Engineer: This site on a DUF2188 domain-containing protein from Methylobacterium mixes glutamates and arginines with exposed hydrophobic side chains. A binder has to cover the greasy parts without stranding charges away from water. Ours is a nanobody, numbered sequentially along the chain rather than by an antibody scheme.

Target: MEAEVDWSRYAVVHWTVDLQPDRGELRRCGRTRAFAGLAEAVLFATELNGPQRQTARVDCGGQTYHLPAIERFVTRSDFPHREESEAA

Starting nanobody: EVQLVESGGGVVQPGGSLRLSCAASGFTLSRYINYWYRQAAGIERELIASIYTDGTTFYVDSVKGRFTISRDNSENTMYLQMNSLRAEDTGLYYCASLRIVRAGGRRVAYAYWGQGTLVTVSS

Analyst: Every structure and outcome here is computed, and none has experimental support. Each candidate carries substitutions in the binder and is compared with the reference, the best design so far.

Engineer: Take histidine in place of Arg99 and arginine in place of Gly105, both in CDR3. Arg99 forms a salt bridge with target Glu84, and Gly105 grazes target Glu40. Is the pair likely to hurt binding?

Analyst: No, predicted binding stays about the same, and the reference stands. Neither new residue holds a target contact, and binder Arg102 loses its bridge to target Glu47. New packing elsewhere may compensate.

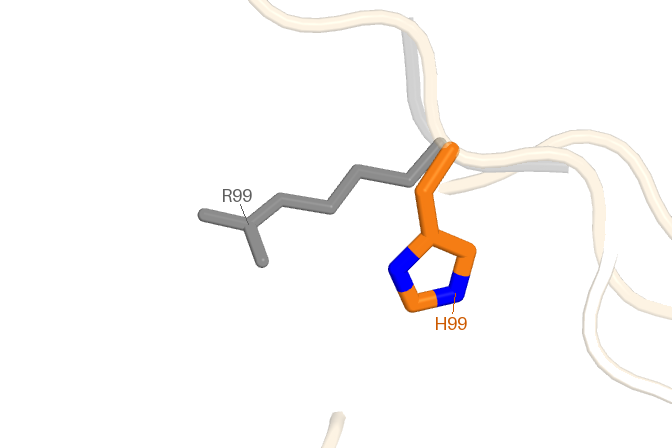
Histidine in place of Arg99, with the old binder laid onto the new pose, the old side chain gray, the new orange, and no target residue (otherwise blue) near enough to draw. Throughout, dashed lines are the polar contacts of just the one model drawn; a bond that most other predictions lack is treated as absent in the text.

Engineer: In CDR2, Phe58 rests against target Leu67 and Pro68. True or false: arginine in place of Phe58 strengthens binding.

Analyst: True, predicted binding improves greatly, and this becomes the reference. Arginine keeps both contacts and adds a salt bridge to target Glu71. Its hydrocarbon stem probably substitutes for the ring while its tip pairs with the acid.

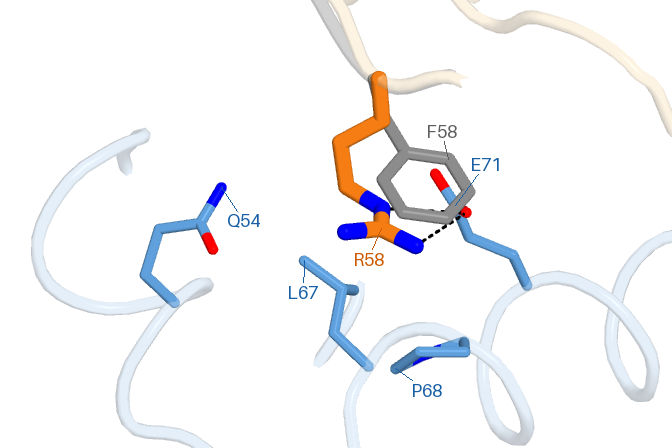
Arginine in place of Phe58, beside target Leu67, Pro68 and Glu71.

Engineer: Ala111 in CDR3 touches target His81. Does a candidate with leucine in place of Ala111 outperform the reference?

Analyst: Yes, it is predicted to, and leucine is carried forward. It contacts target Thr75 as well as His81, probably filling space that alanine leaves empty, although binder Tyr37 loses a hydrogen bond to that threonine's backbone.

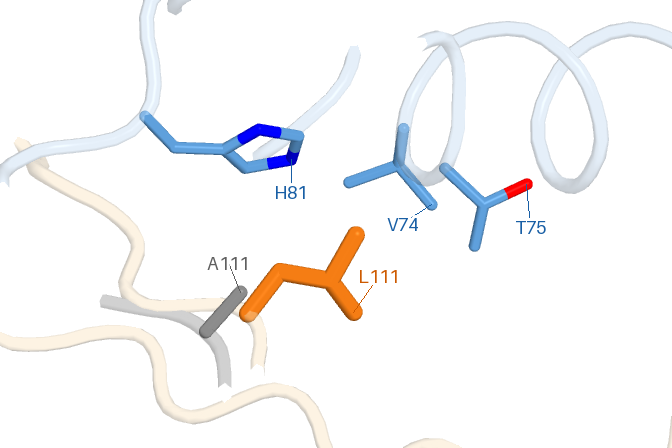
Leucine in place of Ala111, beside target Val74, Thr75 and His81.

Engineer: Is isoleucine in place of Val108, which lies against target Arg82, likely to hurt?

Analyst: No, the modelled interaction is much the same, so valine stays. Isoleucine meets the same arginine, and its extra carbon apparently finds nothing more to cover.

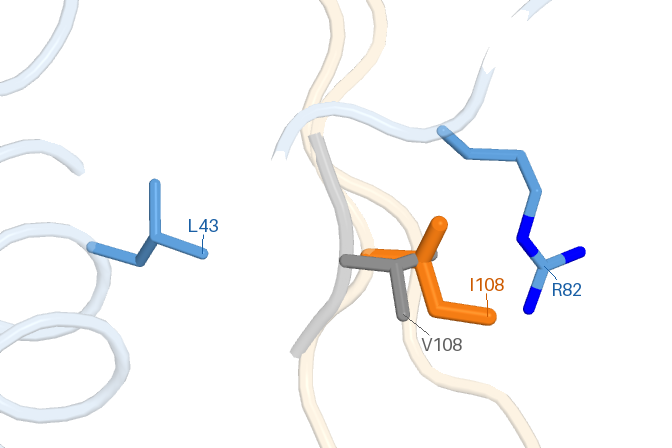
Isoleucine in place of Val108, near target Leu43 and Arg82.

Engineer: Binder Tyr110 hydrogen-bonds to target Arg82 and contacts that loop at Arg82, Glu83 and Ala87. True or false: tryptophan in place of Tyr110 strengthens binding.

Analyst: False; predicted binding is essentially unchanged, and tyrosine stays. Tryptophan retains only the packing against target Arg82, which suggests that tyrosine's other contacts contribute little.

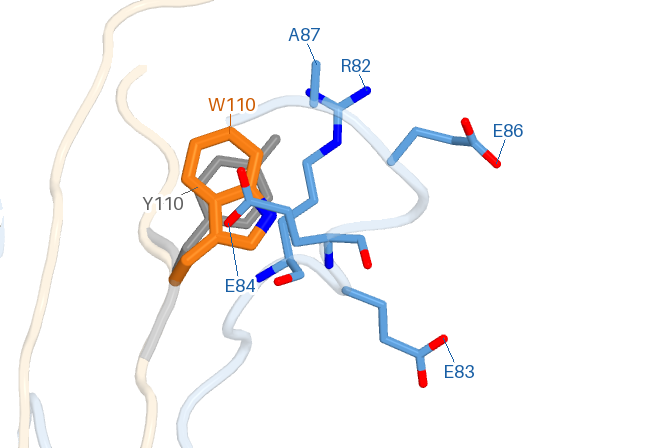
Tryptophan in place of Tyr110, near target Arg82, Glu83 and Ala87.

Engineer: Ala103 in CDR3 only brushes target Arg82. Does aspartate in place of Ala103 beat the reference?

Analyst: No, they are predicted to perform alike, so alanine remains. Aspartate does form a salt bridge with that arginine, but the gain may only repay the cost of shedding water.

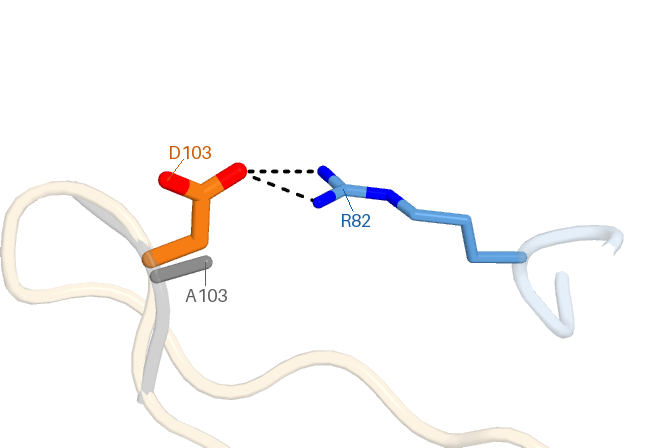
Aspartate in place of Ala103, beside target Arg82.

Engineer: Consider serine in place of Thr56 with phenylalanine in place of Arg58. Thr56 hydrogen-bonds to target Arg53, while Arg58 spans target Leu67, Pro68 and Glu71. Is this likely to hurt?

Analyst: Yes, predicted binding falls sharply, and neither is kept. Serine preserves the hydrogen bond, but phenylalanine gives up the bridge to target Glu71. Given the earlier single substitution at 58, that loss is the likely main cause.

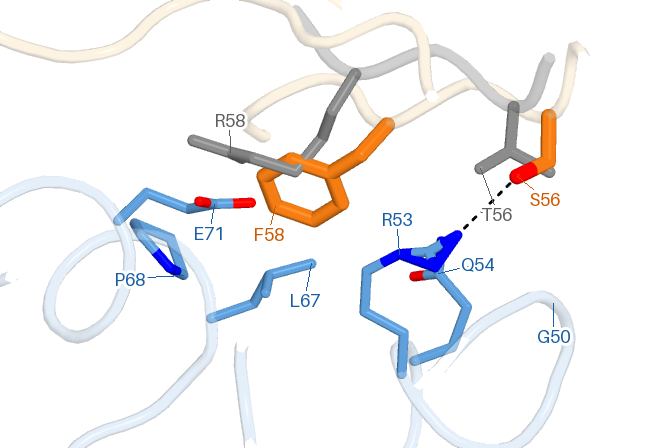
Serine in place of Thr56 and phenylalanine in place of Arg58, near target Arg53, Leu67, Pro68 and Glu71.

Engineer: Ile100 in CDR3 sits on the target's helical Leu43, Thr46 and Glu47, and binder Tyr110 lies along the target's Arg82 loop. True or false: proline in place of Ile100 with valine in place of Tyr110 strengthens binding.

Analyst: False; the prediction is far worse, with no reliable placement of the binder, and both are dropped. Proline might distort CDR3, but the two effects cannot be separated.

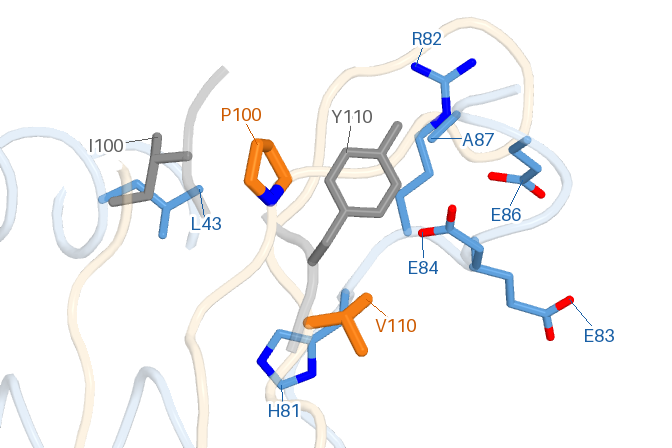
Proline in place of Ile100 and valine in place of Tyr110, laid onto the reference pose near target Leu43, Arg82 and Glu83.

Engineer: Tyr52 in CDR2 touches target Arg53 and hydrogen-bonds to target Glu71. Does tryptophan in place of Tyr52, with histidine in place of Tyr110 along the target's Arg82 loop, outperform the reference?

Analyst: No, it is predicted to underperform badly, and the reference stands. Tryptophan keeps those contacts and adds target Thr46 and Leu67, while histidine bonds to target Glu83. But the pose shifts, and binder Asp54, Thr56 and Arg107 lose hydrogen bonds. The larger ring may displace the binder, though neither substitution is isolated.

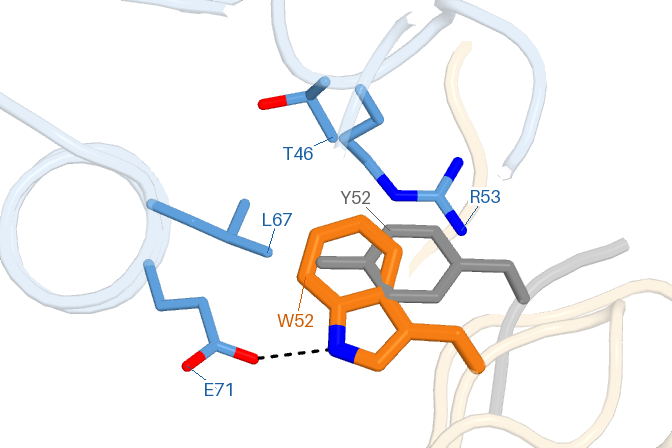
Tryptophan in place of Tyr52, among target Thr46, Arg53, Leu67 and Glu71.

Engineer: Is asparagine in place of Leu111, which contacts target Thr75 and His81, likely to hurt?

Analyst: Yes, weaker binding is expected, so leucine stays. Asparagine keeps only the histidine contact. It is close to leucine in size, so its polarity is probably the drawback.

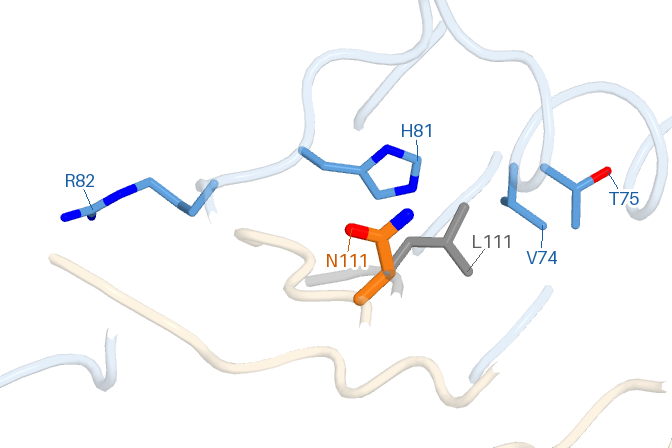
Asparagine in place of Leu111, near target Val74, Thr75 and His81.

Engineer: True or false: glutamate in place of Ile100, which covers target Leu43, Thr46 and Glu47, strengthens binding.

Analyst: False; predicted binding is far weaker, and isoleucine stays. No dependable pose emerges, but an acid here would presumably cover a hydrophobic surface poorly and repel target Glu47.

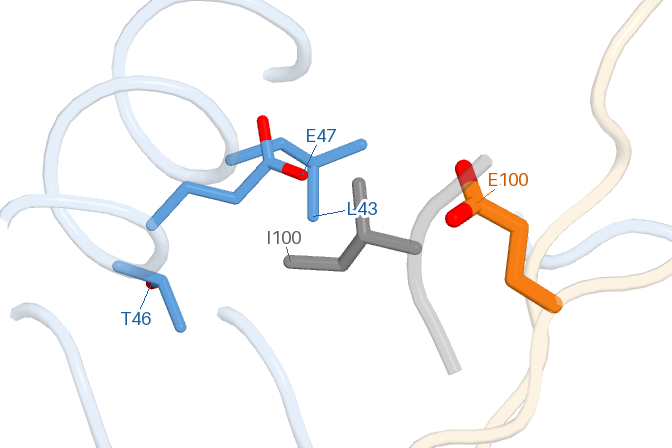
Glutamate in place of Ile100, laid onto the reference pose beside target Leu43, Thr46 and Glu47.

Engineer: Binder Ala109 touches target Leu43, and its backbone hydrogen-bonds to that of target Arg82. Does aspartate in place of Ala109 outperform the reference?

Analyst: No, it fares far worse in the prediction and is discarded. Its placement is too uncertain to read contacts from. The backbone pairing probably points this side chain into a tight, hydrophobic spot unsuited to a charge.

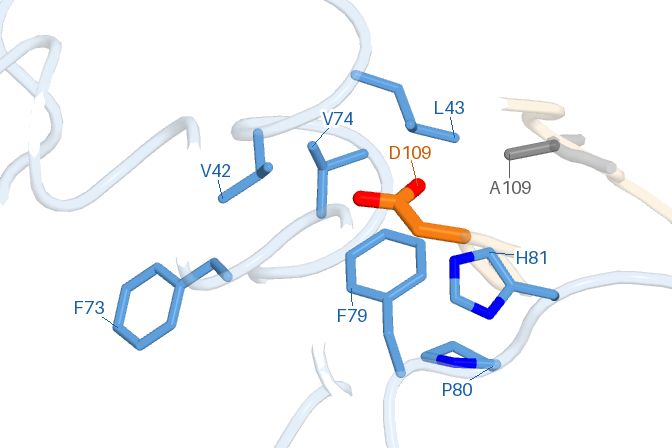
Aspartate in place of Ala109, laid onto the reference pose near target Leu43, Val74, Phe79 and His81.

Engineer: Back on target Leu43, Thr46 and Glu47, is methionine in place of Ile100 likely to hurt?

Analyst: Yes, computed binding weakens, and it is not adopted. Methionine touches the same residues, so its own contacts don't explain the drop, though binder Arg107 loses its hold on target Glu40. A stiffer, branched side chain may fit better.

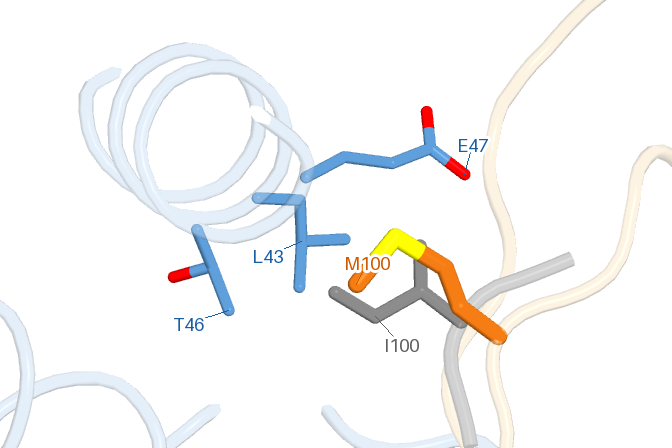
Methionine in place of Ile100, beside target Leu43, Thr46 and Glu47.

Engineer: True or false: histidine in place of Ile100, on that same helical patch, strengthens binding.

Analyst: False; it is predicted to be much weaker, so isoleucine remains. Histidine touches target Leu43 and Glu47 and hydrogen-bonds to target Thr46, but that bond apparently cannot make up for isoleucine's nonpolar fit.

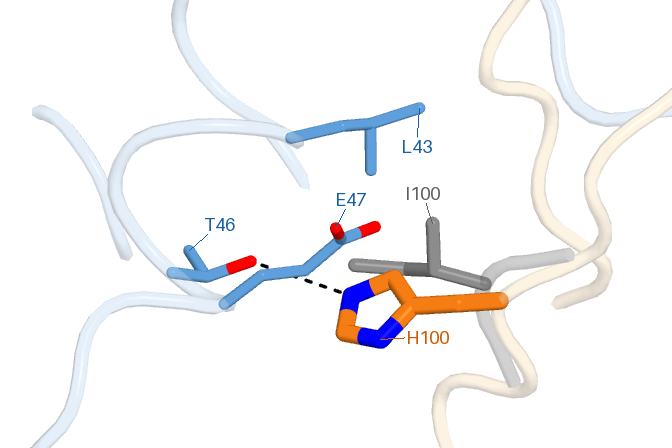
Histidine in place of Ile100, beside target Leu43, Thr46 and Glu47.

Engineer: In CDR1, Tyr32 has no lasting target contact, and Ile33 just reaches target Thr46. Does serine in place of Tyr32 with threonine in place of Ile33 outperform the reference?

Analyst: Yes, predicted binding improves, and both enter the reference. Ser32 makes no stable contact, while binder Thr33 and Tyr52 settle against target Thr46 and binder Arg99 bridges to target Glu84. Smaller side chains may let the binder seat better, but neither can be credited alone.

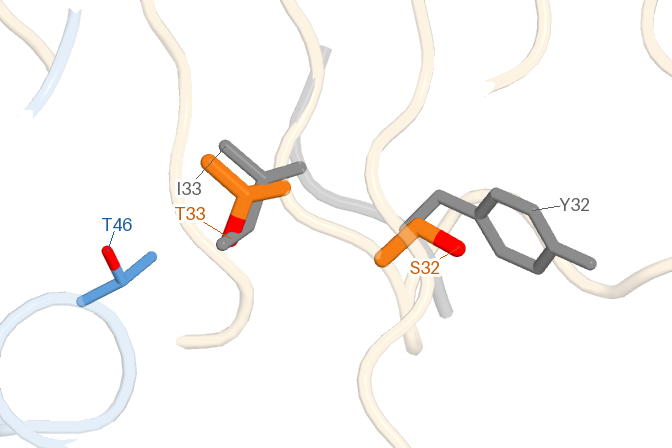
Serine in place of Tyr32 and threonine in place of Ile33, with target Thr46.

Engineer: Binder Tyr110 now lies against target Arg82, Glu83 and Glu84, and binder Leu111 against target Thr75 and His81. Is tryptophan in place of Tyr110 with phenylalanine in place of Leu111 likely to hurt?

Analyst: Yes, a large loss is predicted, and neither is kept. The rings retain most local contacts, but those just gained with target Thr46 and Glu84 disappear. Tryptophan alone is neutral on the earlier reference, so phenylalanine or the combined bulk is the likelier cause.

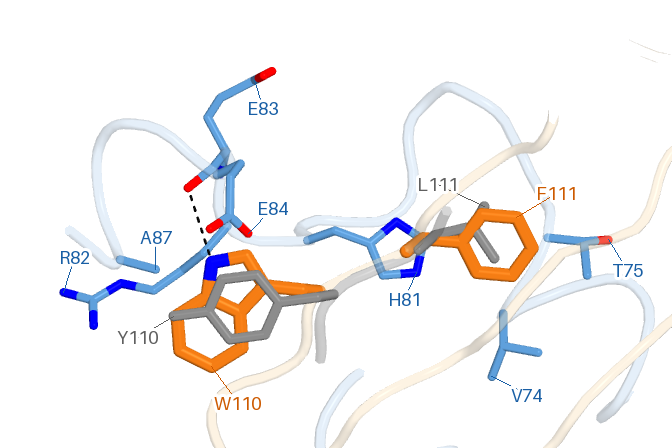
Tryptophan in place of Tyr110 and phenylalanine in place of Leu111, near target Thr75, His81, Arg82 and Glu83.

Engineer: True or false: tyrosine in place of Arg58, which covers target Leu67 and Pro68 and bridges to target Glu71, strengthens binding.

Analyst: False; modelled binding drops steeply, and arginine stays. Tyrosine touches only target Pro68, and binder Ser50 also loses its hydrogen bond to target Glu71. A hydroxyl seems no replacement for the positive charge.

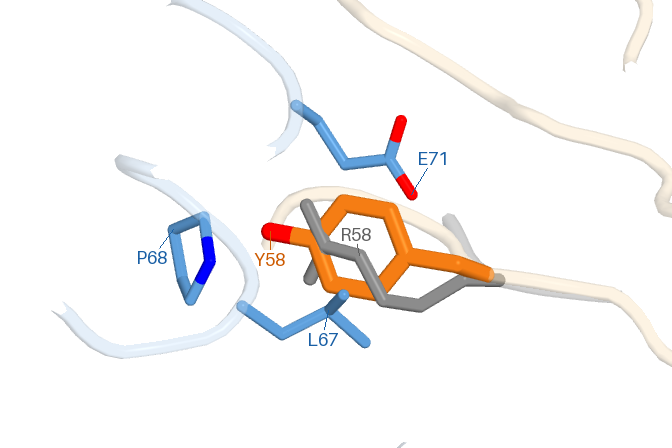
Tyrosine in place of Arg58, beside target Leu67, Pro68 and Glu71.

Engineer: Does histidine in place of Leu111, which rests on target Thr75 and His81, outperform the reference?

Analyst: No, it is predicted to underperform, so leucine remains. Histidine trades those contacts for target Phe79 and a hydrogen bond to the backbone of target Val74, while binder Thr33 and Ile100 lose target Thr46. Again, a polar group seems to fit less well.

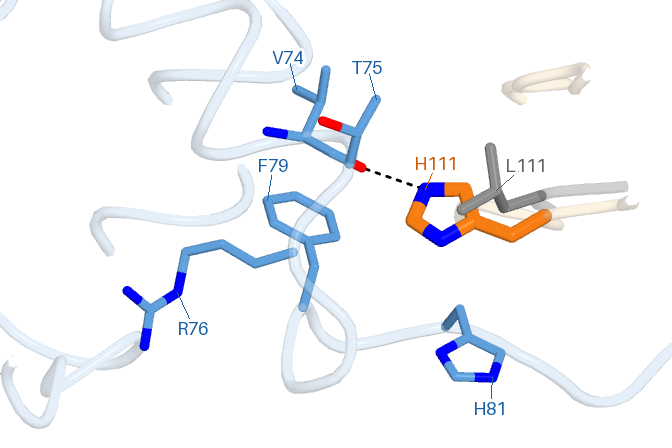
Histidine in place of Leu111, among target Val74, Thr75, Phe79 and His81.

Engineer: Which design is best overall?

Analyst: The one carrying Ser32, Thr33, Arg58 and Leu111. It is predicted to bind far better than the start, with a confidently modelled interface.

Final nanobody: EVQLVESGGGVVQPGGSLRLSCAASGFTLSRSTNYWYRQAAGIERELIASIYTDGTTRYVDSVKGRFTISRDNSENTMYLQMNSLRAEDTGLYYCASLRIVRAGGRRVAYLYWGQGTLVTVSS

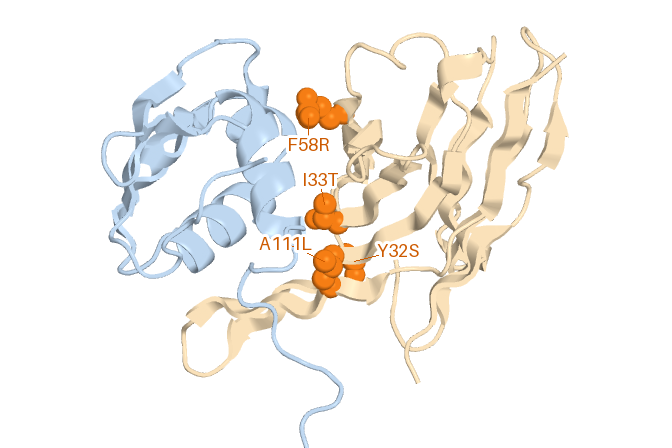
The whole final complex, with the target pale blue, the binder pale orange and side chains that differ from the start as orange spheres.

Engineer: What does this target want from a binder?

Analyst: The predictions favor arginine at binder position 58, lying across target Leu67 and Pro68 to reach target Glu71, which binder Ser50 and Tyr52 also hydrogen-bond. In CDR3 they favor nonpolar side chains of fitting size: isoleucine at 100 and alanine at 109 against target Leu43, and leucine at 111 against target Thr75 and His81. Serine and threonine at binder positions 32 and 33 are favored as a pair. Binder Arg102, Arg106 and Arg107 meet the acidic patch of target Glu40 and Glu47, though no candidate tests them.

The predictions disfavor aromatic rings at binder position 58, acids at 100 or 109, methionine or histidine at 100, and polar side chains at 111. Extra bulk at 108 or 110 alone, or a salt bridge from 103, brings no expected gain.